# Shaping a minibinder for the autoproteolytic subunit of DNA polymerase V

Our target is the autoproteolytic subunit of translesion error-prone DNA polymerase V from Alphaproteobacteria, or possibly one domain of it. The site consists mostly of strands and loops, with nonpolar side chains alongside charged groups and exposed backbone.

Target sequence: MELRALQPCVIVAVEAVVSAGFPSPAGDYAEGRIDLTDTLVPHPSASFTLRISGHSMTGAGIHDGDLAIVDRSLTARHDDVVVAAVDGELLCKRLVIQRGRTRLAPDCDDRAYTAIDVTDHPGFAIWGVVTATIRFHRR

Starting minibinder, 86 residues: PKGPLNPRQEEAQQIMLQMLENGMQLIRAQKSLDPAFRADLVAKLEESAQKLREAGADDFSRILNEAPDKHFELMKEFDQAVRASQ

Structure prediction before any mutation:
């Protein structure tokens, strides 16, 4: 296990649009710099990453194998994607707060996934808010 | 005697232990802070880690739910000290 110090990661930012449907001429390029660490992890001591497993959040664009960036300094709100513990097991779900009820809901088309009512549930704790996910297209 | 954790609970345990260890290493590396202060914060994180390692299935959920808040409060205290030292 190795702890890496959080450091700036500055890369060249290219402002261009690449069409997925039709070939187009390359647009004008503007060369700049972006600090990926500062952009993705604004609160590093309050943040951590987790690997997503399963398919219950595909409606939020979160897929099996994605890396989630989780920020504990944020107060979770209705409609946030959260990482939460329920009875000692970690889940990544959409937080739904309606009519005095709190639920952890899937966000996908598969009706086999069902919401969990966690209103006053003693085994429920929010670990943090998912602020970004990273999907790797190379293994 | 406490019962064994199921695989999902073991996964959650290992993730939280890794977060606690990462916090301890960050604190140890911050040489701008008083060594006694750093040692105190590390000891508190280690206490939380040990409690989590010792948890069995019957109290694991409660102990696991306490650990993230304790981690956050200690890391917040660390961050405030770093900012005050600048």
């Amino acid at each position: 296990m190795e702890l890496r110090a959080l450091q700036p990661c500055v890369i060249v930012a290219v402002e261009a649009v690449v069409s997925a449907g039709f070939p187009s001429p390359a647009g004008d390029y503007a060369e700049g710099r972006i600090d990926l660490t500062d952009t993705l992890v604004p609160h590093p001591s309050a943040s951590f990453t987790l690997r997503i497993s399963g398919h219950s959040m595909t409606g939020a664009g979160i897929h099996d194998g994605d890396l989630a960036i989780v920020d504990r300094s944020l107060t979770a709100r209705h409609d946030d994607v959260v990482v939460a513990a329920v009875d000692g097991e970690l889940l990544c779900k959409r937080l739904v707060i309606q009519r005095g009820r709190t639920r952890l809901a899937p966000d996908c088309d598969d009706r086999a996934y069902t919401a969990i009512d966690v209103t006053d549930h003693p085994g429920f704790a929010i670990w943090g808010v998912v602020t970004a996910t990273i999907r790797f297209h190379r293994r | 005697p406490k019962g064994p954790l199921n695989p999902r609970q073991e996964e959650a345990q290992q993730i939280m232990l890794q977060m606690l260890e990462n916090g301890m290493q960050l604190i140890r590396a911050q040489k701008s802070l008083d060594p006694a202060f750093r040692a105190d914060l590390v000891a508190k994180l280690e206490e939380s880690a040990q409690k989590l390692r010792e948890a069995g299935a019957d109290d694991f959920s409660r102990i696991l739910n306490e650990a993230p808040d304790k981690h956050f409060e200690l890391m917040k205290e660390f961050d405030q000290a770093v900012r005050a030292s600048q």

The binder meets the site mainly through helices 1 and 3, which face the target's Phe48, Leu90 and Trp127 and its charged Arg72 and Glu89. Each variant is made from, and compared with, the working design, meaning the best so far. All structures and outcomes here are computed, not measured.

## 1. Ile15Val/Asp79Ile

Does Ile15Val/Asp79Ile raise, lower or preserve binding?

Prediction: It raises it, and this variant becomes the working design.

On helix 1, the smaller Val15 keeps the target's Leu90 and Trp127 and trades Leu50 for Ile11. On helix 3, position 79 exchanges a hydrogen bond to target Ser45 for packing against Ser45 and Val18. The binder shifts, and its Gln9 gains a hydrogen bond to the backbone of target Asp87. A better nonpolar fit may explain the gain, but neither substitution can be credited alone.

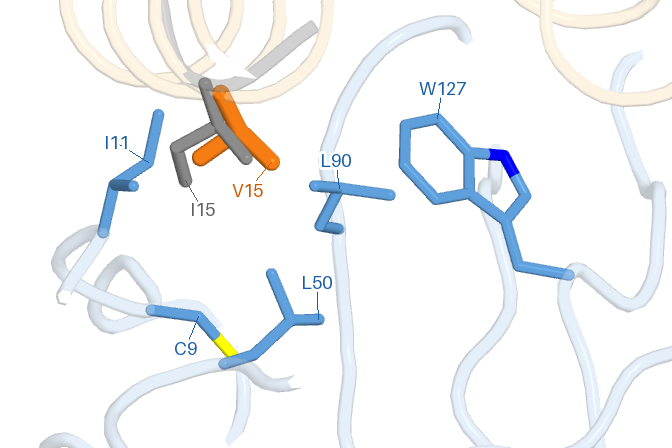
Ile15Val near target Ile11, Leu90 and Trp127, with the old binder laid onto the new pose, the old side chain gray, the new orange and target residues blue. Dashes in these pictures mark polar contacts in a single prediction; the description keeps to bonds found in a majority of the models.

## 2. Met19Thr/Gln30Leu/Ser61Asn

In which direction does Met19Thr/Gln30Leu/Ser61Asn push binding?

Prediction: Sharply downward.

In the working design, Met19 rests on target Phe48, Ser61 hydrogen-bonds to the backbone of target Gly88, and loop residue Gln30 has no steady partner. The variant cannot be placed reliably. Threonine may be too short, or asparagine too large for a close approach to backbone.

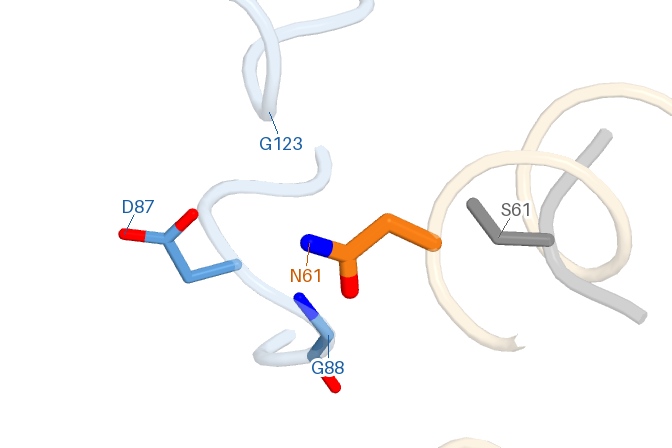
Ser61Asn beside target Asp87, Gly88 and Gly123.

## 3. Arg8Lys/Glu11Ser/Lys76Thr

Could Arg8Lys/Glu11Ser/Lys76Thr boost affinity?

Prediction: No, it likely reduces it.

Lys8 on helix 1 forms a salt bridge with target Glu89 but lacks arginine's contact with target Pro8. Position 11 stays off the interface, and Thr76 only grazes target Ser45, where lysine packs. The binder's Asn6 and Gln9 also lose their hydrogen bonds to the target, losses that may outweigh the new charge pair.

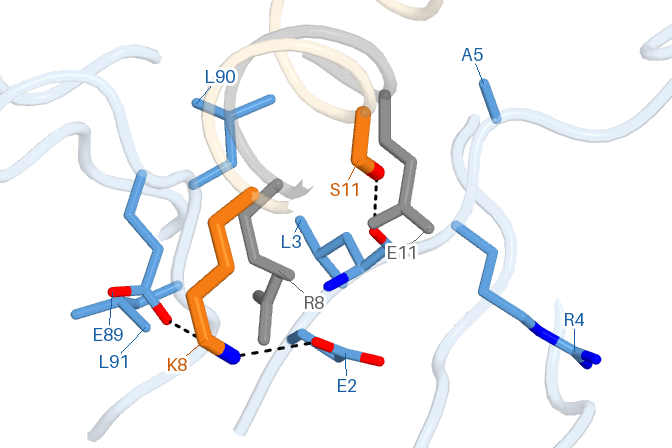
Arg8Lys/Glu11Ser with target Glu89, Leu90 and nearby residues.

## 4. Arg8Tyr/Phe60Gln/Leu64Glu

Is binding raised, lowered or preserved by Arg8Tyr/Phe60Gln/Leu64Glu?

Prediction: Greatly lowered.

Binder Arg8 lies against target Glu89, while Phe60 and Leu64 on helix 3 cover target Gly88, with Leu64 also reaching Trp127. No dependable complex emerges for the variant. Burying a carboxylate at 64 is a plausible cost, though all three substitutions may contribute.

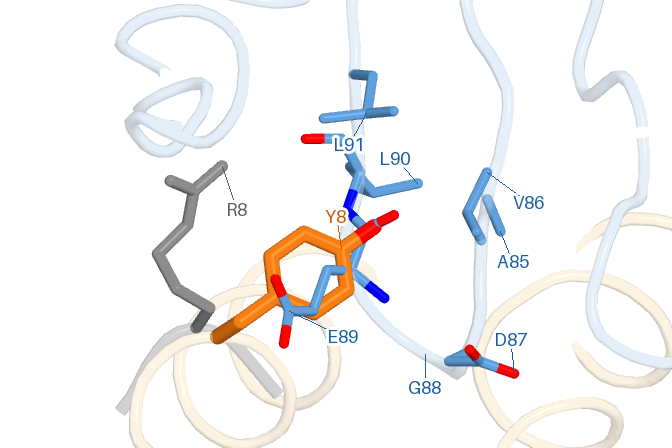
Arg8Tyr, laid onto the earlier pose, near target Gly88, Glu89 and Leu90.

## 5. Arg8Phe/Gln18Val/Asn22Met

Which way does Arg8Phe/Gln18Val/Asn22Met move binding?

Prediction: Far downward.

Of these helix 1 residues, Gln18 has no steady partner and Asn22 merely brushes target Val14. The variant's placement is uncertain, but suspicion falls on position 8, where phenylalanine removes a positive charge beside target Glu89.

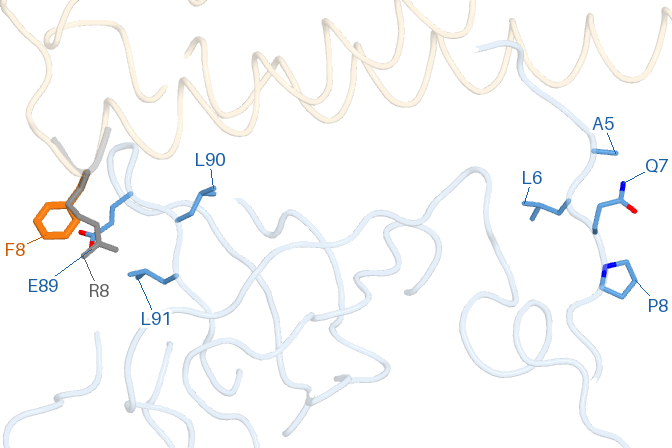
Arg8Phe beside target Pro8 and Glu89.

## 6. Gln18Phe/Asp69Asn

Might Gln18Phe/Asp69Asn strengthen binding?

Prediction: No, it likely weakens it severely.

Phe18 finds a new contact with target Val10. On helix 3, however, neutral Asn69 scarcely reaches target Arg72, with which aspartate forms a salt bridge. The binder shifts, and its Ser61 loses the hydrogen bond to target Gly88. The added packing apparently cannot repay these polar losses.

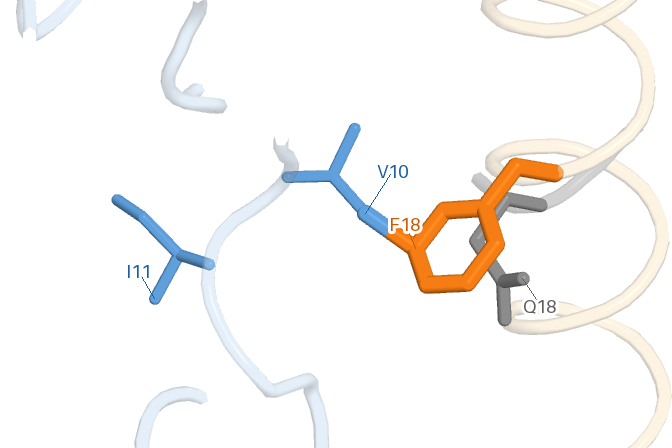
Gln18Phe next to target Val10 and Ile11.

## 7. Val15Ser/Met16Leu/Gln18Val

Does Val15Ser/Met16Leu/Gln18Val increase, decrease or maintain binding?

Prediction: It decreases it greatly.

Binder Val15 sits among the target's Ile11, Leu90 and Trp127, and binder Met16 leans on that same tryptophan. Without a trustworthy model of the variant, we can only infer that a hydroxyl suits this greasy patch poorly, or that branched leucine cannot follow methionine's path.

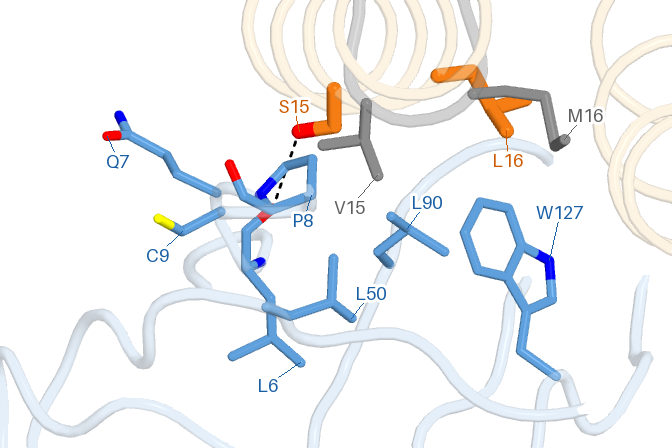
Val15Ser/Met16Leu near target Leu50, Leu90 and Trp127.

## 8. Arg8Gln/Phe60Leu/Asp69Leu

Where does Arg8Gln/Phe60Leu/Asp69Leu send binding?

Prediction: Steeply downward.

The variant removes the charges facing target Glu89 and Arg72, along with the ring over target Gly88, and finds no convincing pose. Leucine cannot form the salt bridge at 69, which may be part of the cost, as in variant 6.

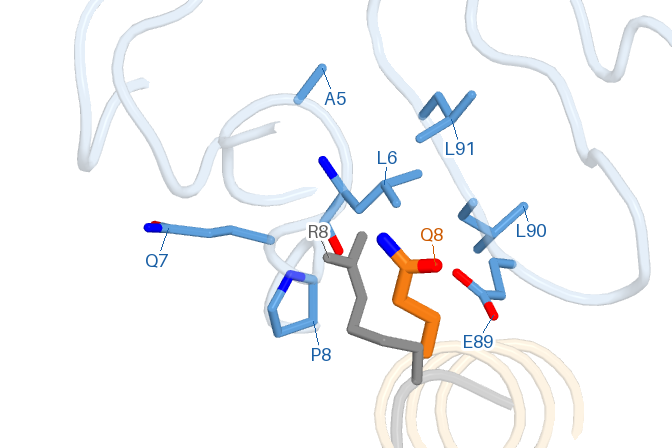
Arg8Gln, laid onto the earlier pose, near target Pro8 and Glu89.

## 9. Leu64Thr

Could Leu64Thr tighten binding?

Prediction: No, it likely loosens it drastically.

Binder Leu64 spans the target's Gly88 and Trp127, and this substitution alone leaves the complex poorly defined. Glycine has no side chain, so a partner must reach in to cover it. Threonine is probably too short and polar for that job, and it is also less comfortable in a helix.

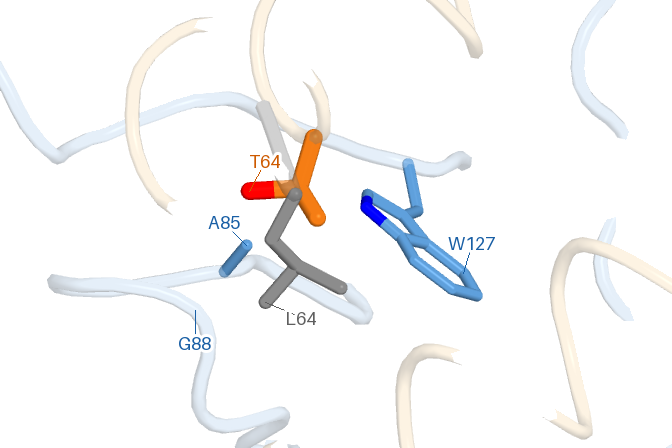
Leu64Thr among target Ala85, Gly88 and Trp127.

## 10. Leu64Ala/Phe72Trp/Lys76Gly

Will Leu64Ala/Phe72Trp/Lys76Gly raise, lower or preserve binding?

Prediction: It lowers it by a wide margin.

All three positions lie on helix 3, and the variant has no reliable placement. Alanine probably leaves a gap over target Gly88 and Trp127. Tryptophan may crowd the space Phe72 occupies against target Ser45 through Phe48 and Arg72. Glycine removes a side chain touching target Ser45 and may loosen the helix.

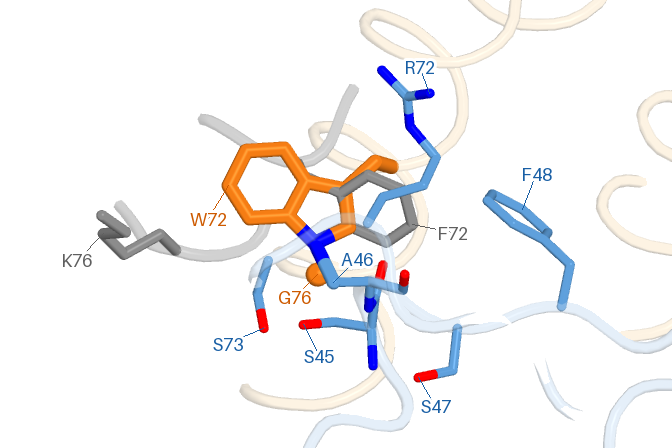
Phe72Trp/Lys76Gly near target Ser45, Phe48 and Arg72.

## 11. Arg8Glu/Asp69Ser/Gln86Ala

In which direction does Arg8Glu/Asp69Ser/Gln86Ala drive binding?

Prediction: Strongly downward.

The binder's terminal Gln86 hardly meets target Ala20, so the charge changes are likelier causes. Glu8 could repel target Glu89, and Ser69 gives up the salt bridge to target Arg72. The variant's pose is too uncertain to confirm either explanation.

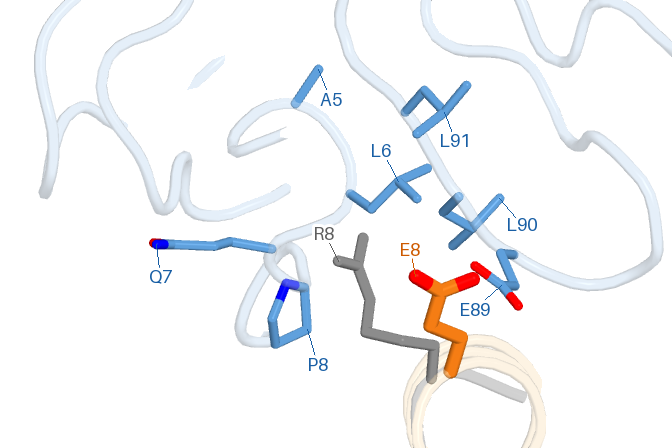
Arg8Glu, laid onto the earlier pose, beside target Pro8 and Glu89.

## 12. Pro68Phe

Can Pro68Phe boost affinity?

Prediction: Yes, it likely does, and Phe68 joins the working design.

Proline at this helix 3 position touches target Arg72 and Trp127. Phenylalanine keeps both and adds Phe48. Binder Asn65 gains a hydrogen bond to target Trp127, although some packing elsewhere is lost. The ring plausibly fills space between the target's aromatic side chains, and replacing proline may also steady the helix.

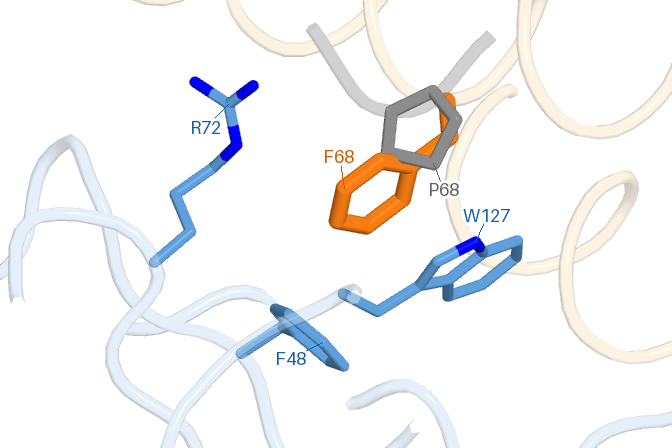
Pro68Phe among target Phe48, Arg72 and Trp127.

## 13. Met16Gly

Does Met16Gly strengthen, weaken or preserve binding?

Prediction: It weakens it.

Binder Met16 lies against target Trp127, whereas glycine makes no lasting contact. Other contacts hold, so the cost probably comes from uncovering part of the indole ring, perhaps with added flexibility in helix 1.

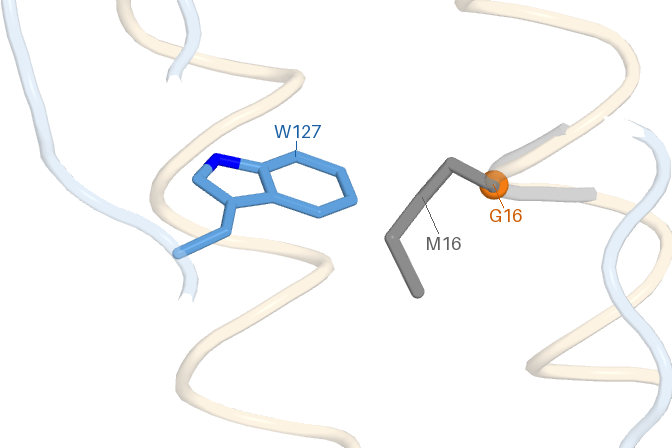
Met16Gly beside target Trp127.

## 14. Met19Ile/Asn65Leu/Phe68Leu

Which way does Met19Ile/Asn65Leu/Phe68Leu push binding?

Prediction: Downward.

Ile19 still touches target Phe48, but Leu68 no longer reaches it. Leu65 packs against target Ala125 in place of asparagine's hydrogen bond to Trp127. The binder shifts, and its Gln9 and Ser61 lose their hydrogen bonds to the target backbone. Undoing the contacts gained in variant 12 probably contributes.

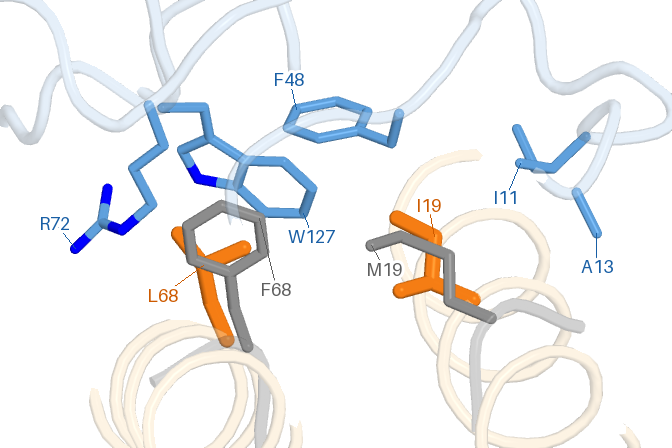
Met19Ile/Phe68Leu near target Phe48, Arg72 and Trp127.

## 15. Asn6Ser

Could Asn6Ser improve binding?

Prediction: No, binding likely stays about level, and the working design keeps Asn6.

From the loop before helix 1, either side chain hydrogen-bonds to target Glu89. A small hydrogen-bond donor seems sufficient here, whether amide or hydroxyl.

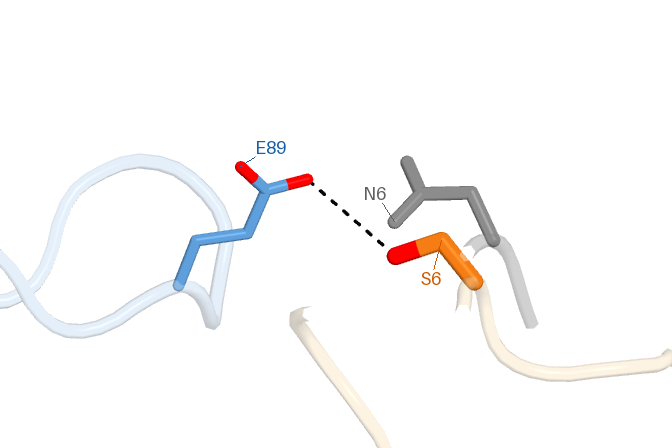
Asn6Ser beside target Glu89.

## 16. Leu64Arg

Is binding increased, decreased or unchanged by Leu64Arg?

Prediction: Heavily decreased.

Arginine has ample length to replace leucine against target Gly88 and Trp127, yet no credible pose results. Taken with threonine, this suggests that position 64 needs both the size and the nonpolar character of leucine.

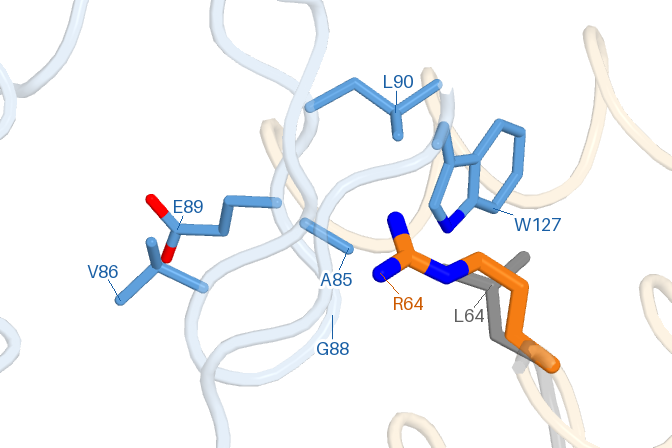
Leu64Arg, laid onto the earlier pose, near target Ala85, Gly88 and Trp127.

## 17. Val15Phe/Met16Trp/Arg83Glu

Where does Val15Phe/Met16Trp/Arg83Glu take binding?

Prediction: A long way down.

In the working design, Val15 meets target Leu90, Met16 meets target Trp127, and Arg83 has no regular partner. The variant cannot be positioned with confidence. Two large neighboring rings may hold helix 1 away from the surface, however hydrophobic they are.

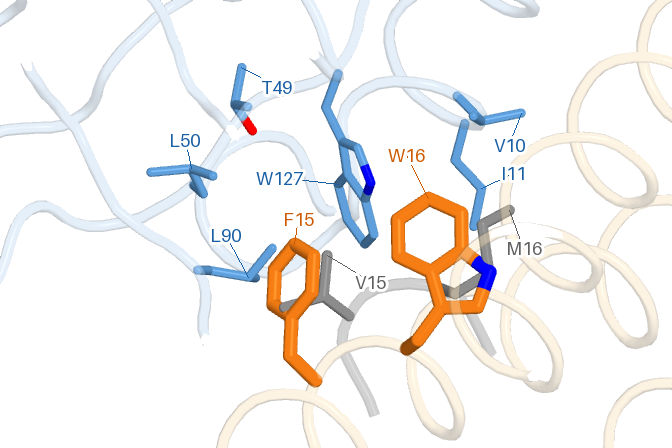
Val15Phe/Met16Trp near target Leu50, Leu90 and Trp127.

## 18. Phe60His/Phe72Met/Phe78Leu

Might Phe60His/Phe72Met/Phe78Leu boost affinity?

Prediction: Yes, it likely does, and all three substitutions enter the working design.

His60 still covers target Gly88 and adds a hydrogen bond to its backbone, which a phenyl ring cannot offer. Met72 retains the contacts with target Ala46, Ser47, Phe48 and Arg72, while position 78 stays off the interface. The new bond is an attractive explanation, but its effect is not isolated.

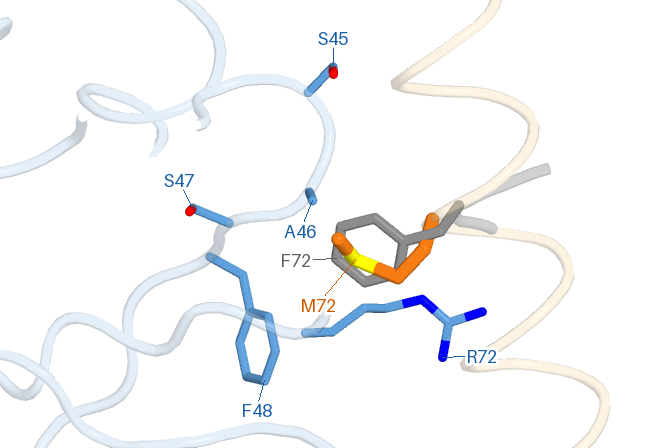
Phe72Met against target Ala46, Ser47, Phe48 and Arg72.

## 19. Val15Ile/Leu64Lys/Asp69Tyr

Does Val15Ile/Leu64Lys/Asp69Tyr raise, lower or preserve binding?

Prediction: It lowers it sharply.

No dependable pose emerges. Isoleucine at 15 fits against target Leu90 in the starting design, making it the weakest suspect. More probably, the harm comes from placing a charge over target Gly88 and Trp127 and losing the salt bridge to target Arg72.

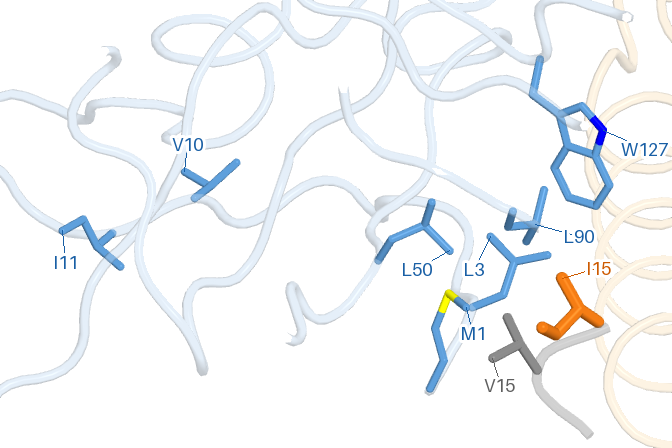
Val15Ile near target Ile11, Leu50, Leu90 and Trp127.

## What does this target want from a binder?

The best design overall is variant 18, which carries Ile15Val/Phe60His/Pro68Phe/Phe72Met/Phe78Leu/Asp79Ile. It is predicted to bind far better than the start, with a confidently modelled interface.

Final sequence: PKGPLNPRQEEAQQVMLQMLENGMQLIRAQKSLDPAFRADLVAKLEESAQKLREAGADDHSRILNEAFDKHMELMKELIQAVRASQ

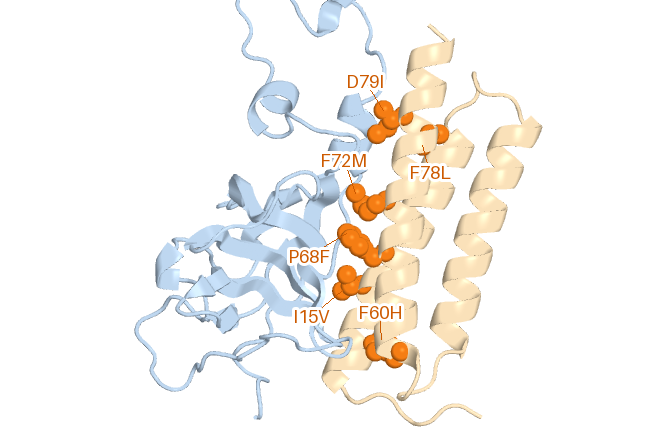
The final complex, with the target pale blue, the binder pale orange and side chains that differ from the start as orange spheres.

The predictions favor a fitted nonpolar core around the target's Phe48, Leu90 and Trp127. Single substitutions give the clearest support for three binder residues: leucine at 64, an aromatic ring at 68, and methionine over glycine at 16. Binder Val15, Met19 and Met72 extend this core, with Ile79 farther along helix 3, though their evidence comes from combined substitutions.

Around the core, the predictions favor matched polar groups. Binder Asp69 pairs with target Arg72, while Arg8 and a small donor at 6 face target Glu89. Binder Gln9, His60 and Ser61 hydrogen-bond to the backbone of target Asp87 and Gly88, and binder Asn65 to target Trp127.

They argue most directly against a small polar or charged residue at 64 and glycine at 16. Replacing Arg8 or Asp69, or putting bulky rings at both 15 and 16, also looks best avoided, although those changes appear only alongside others.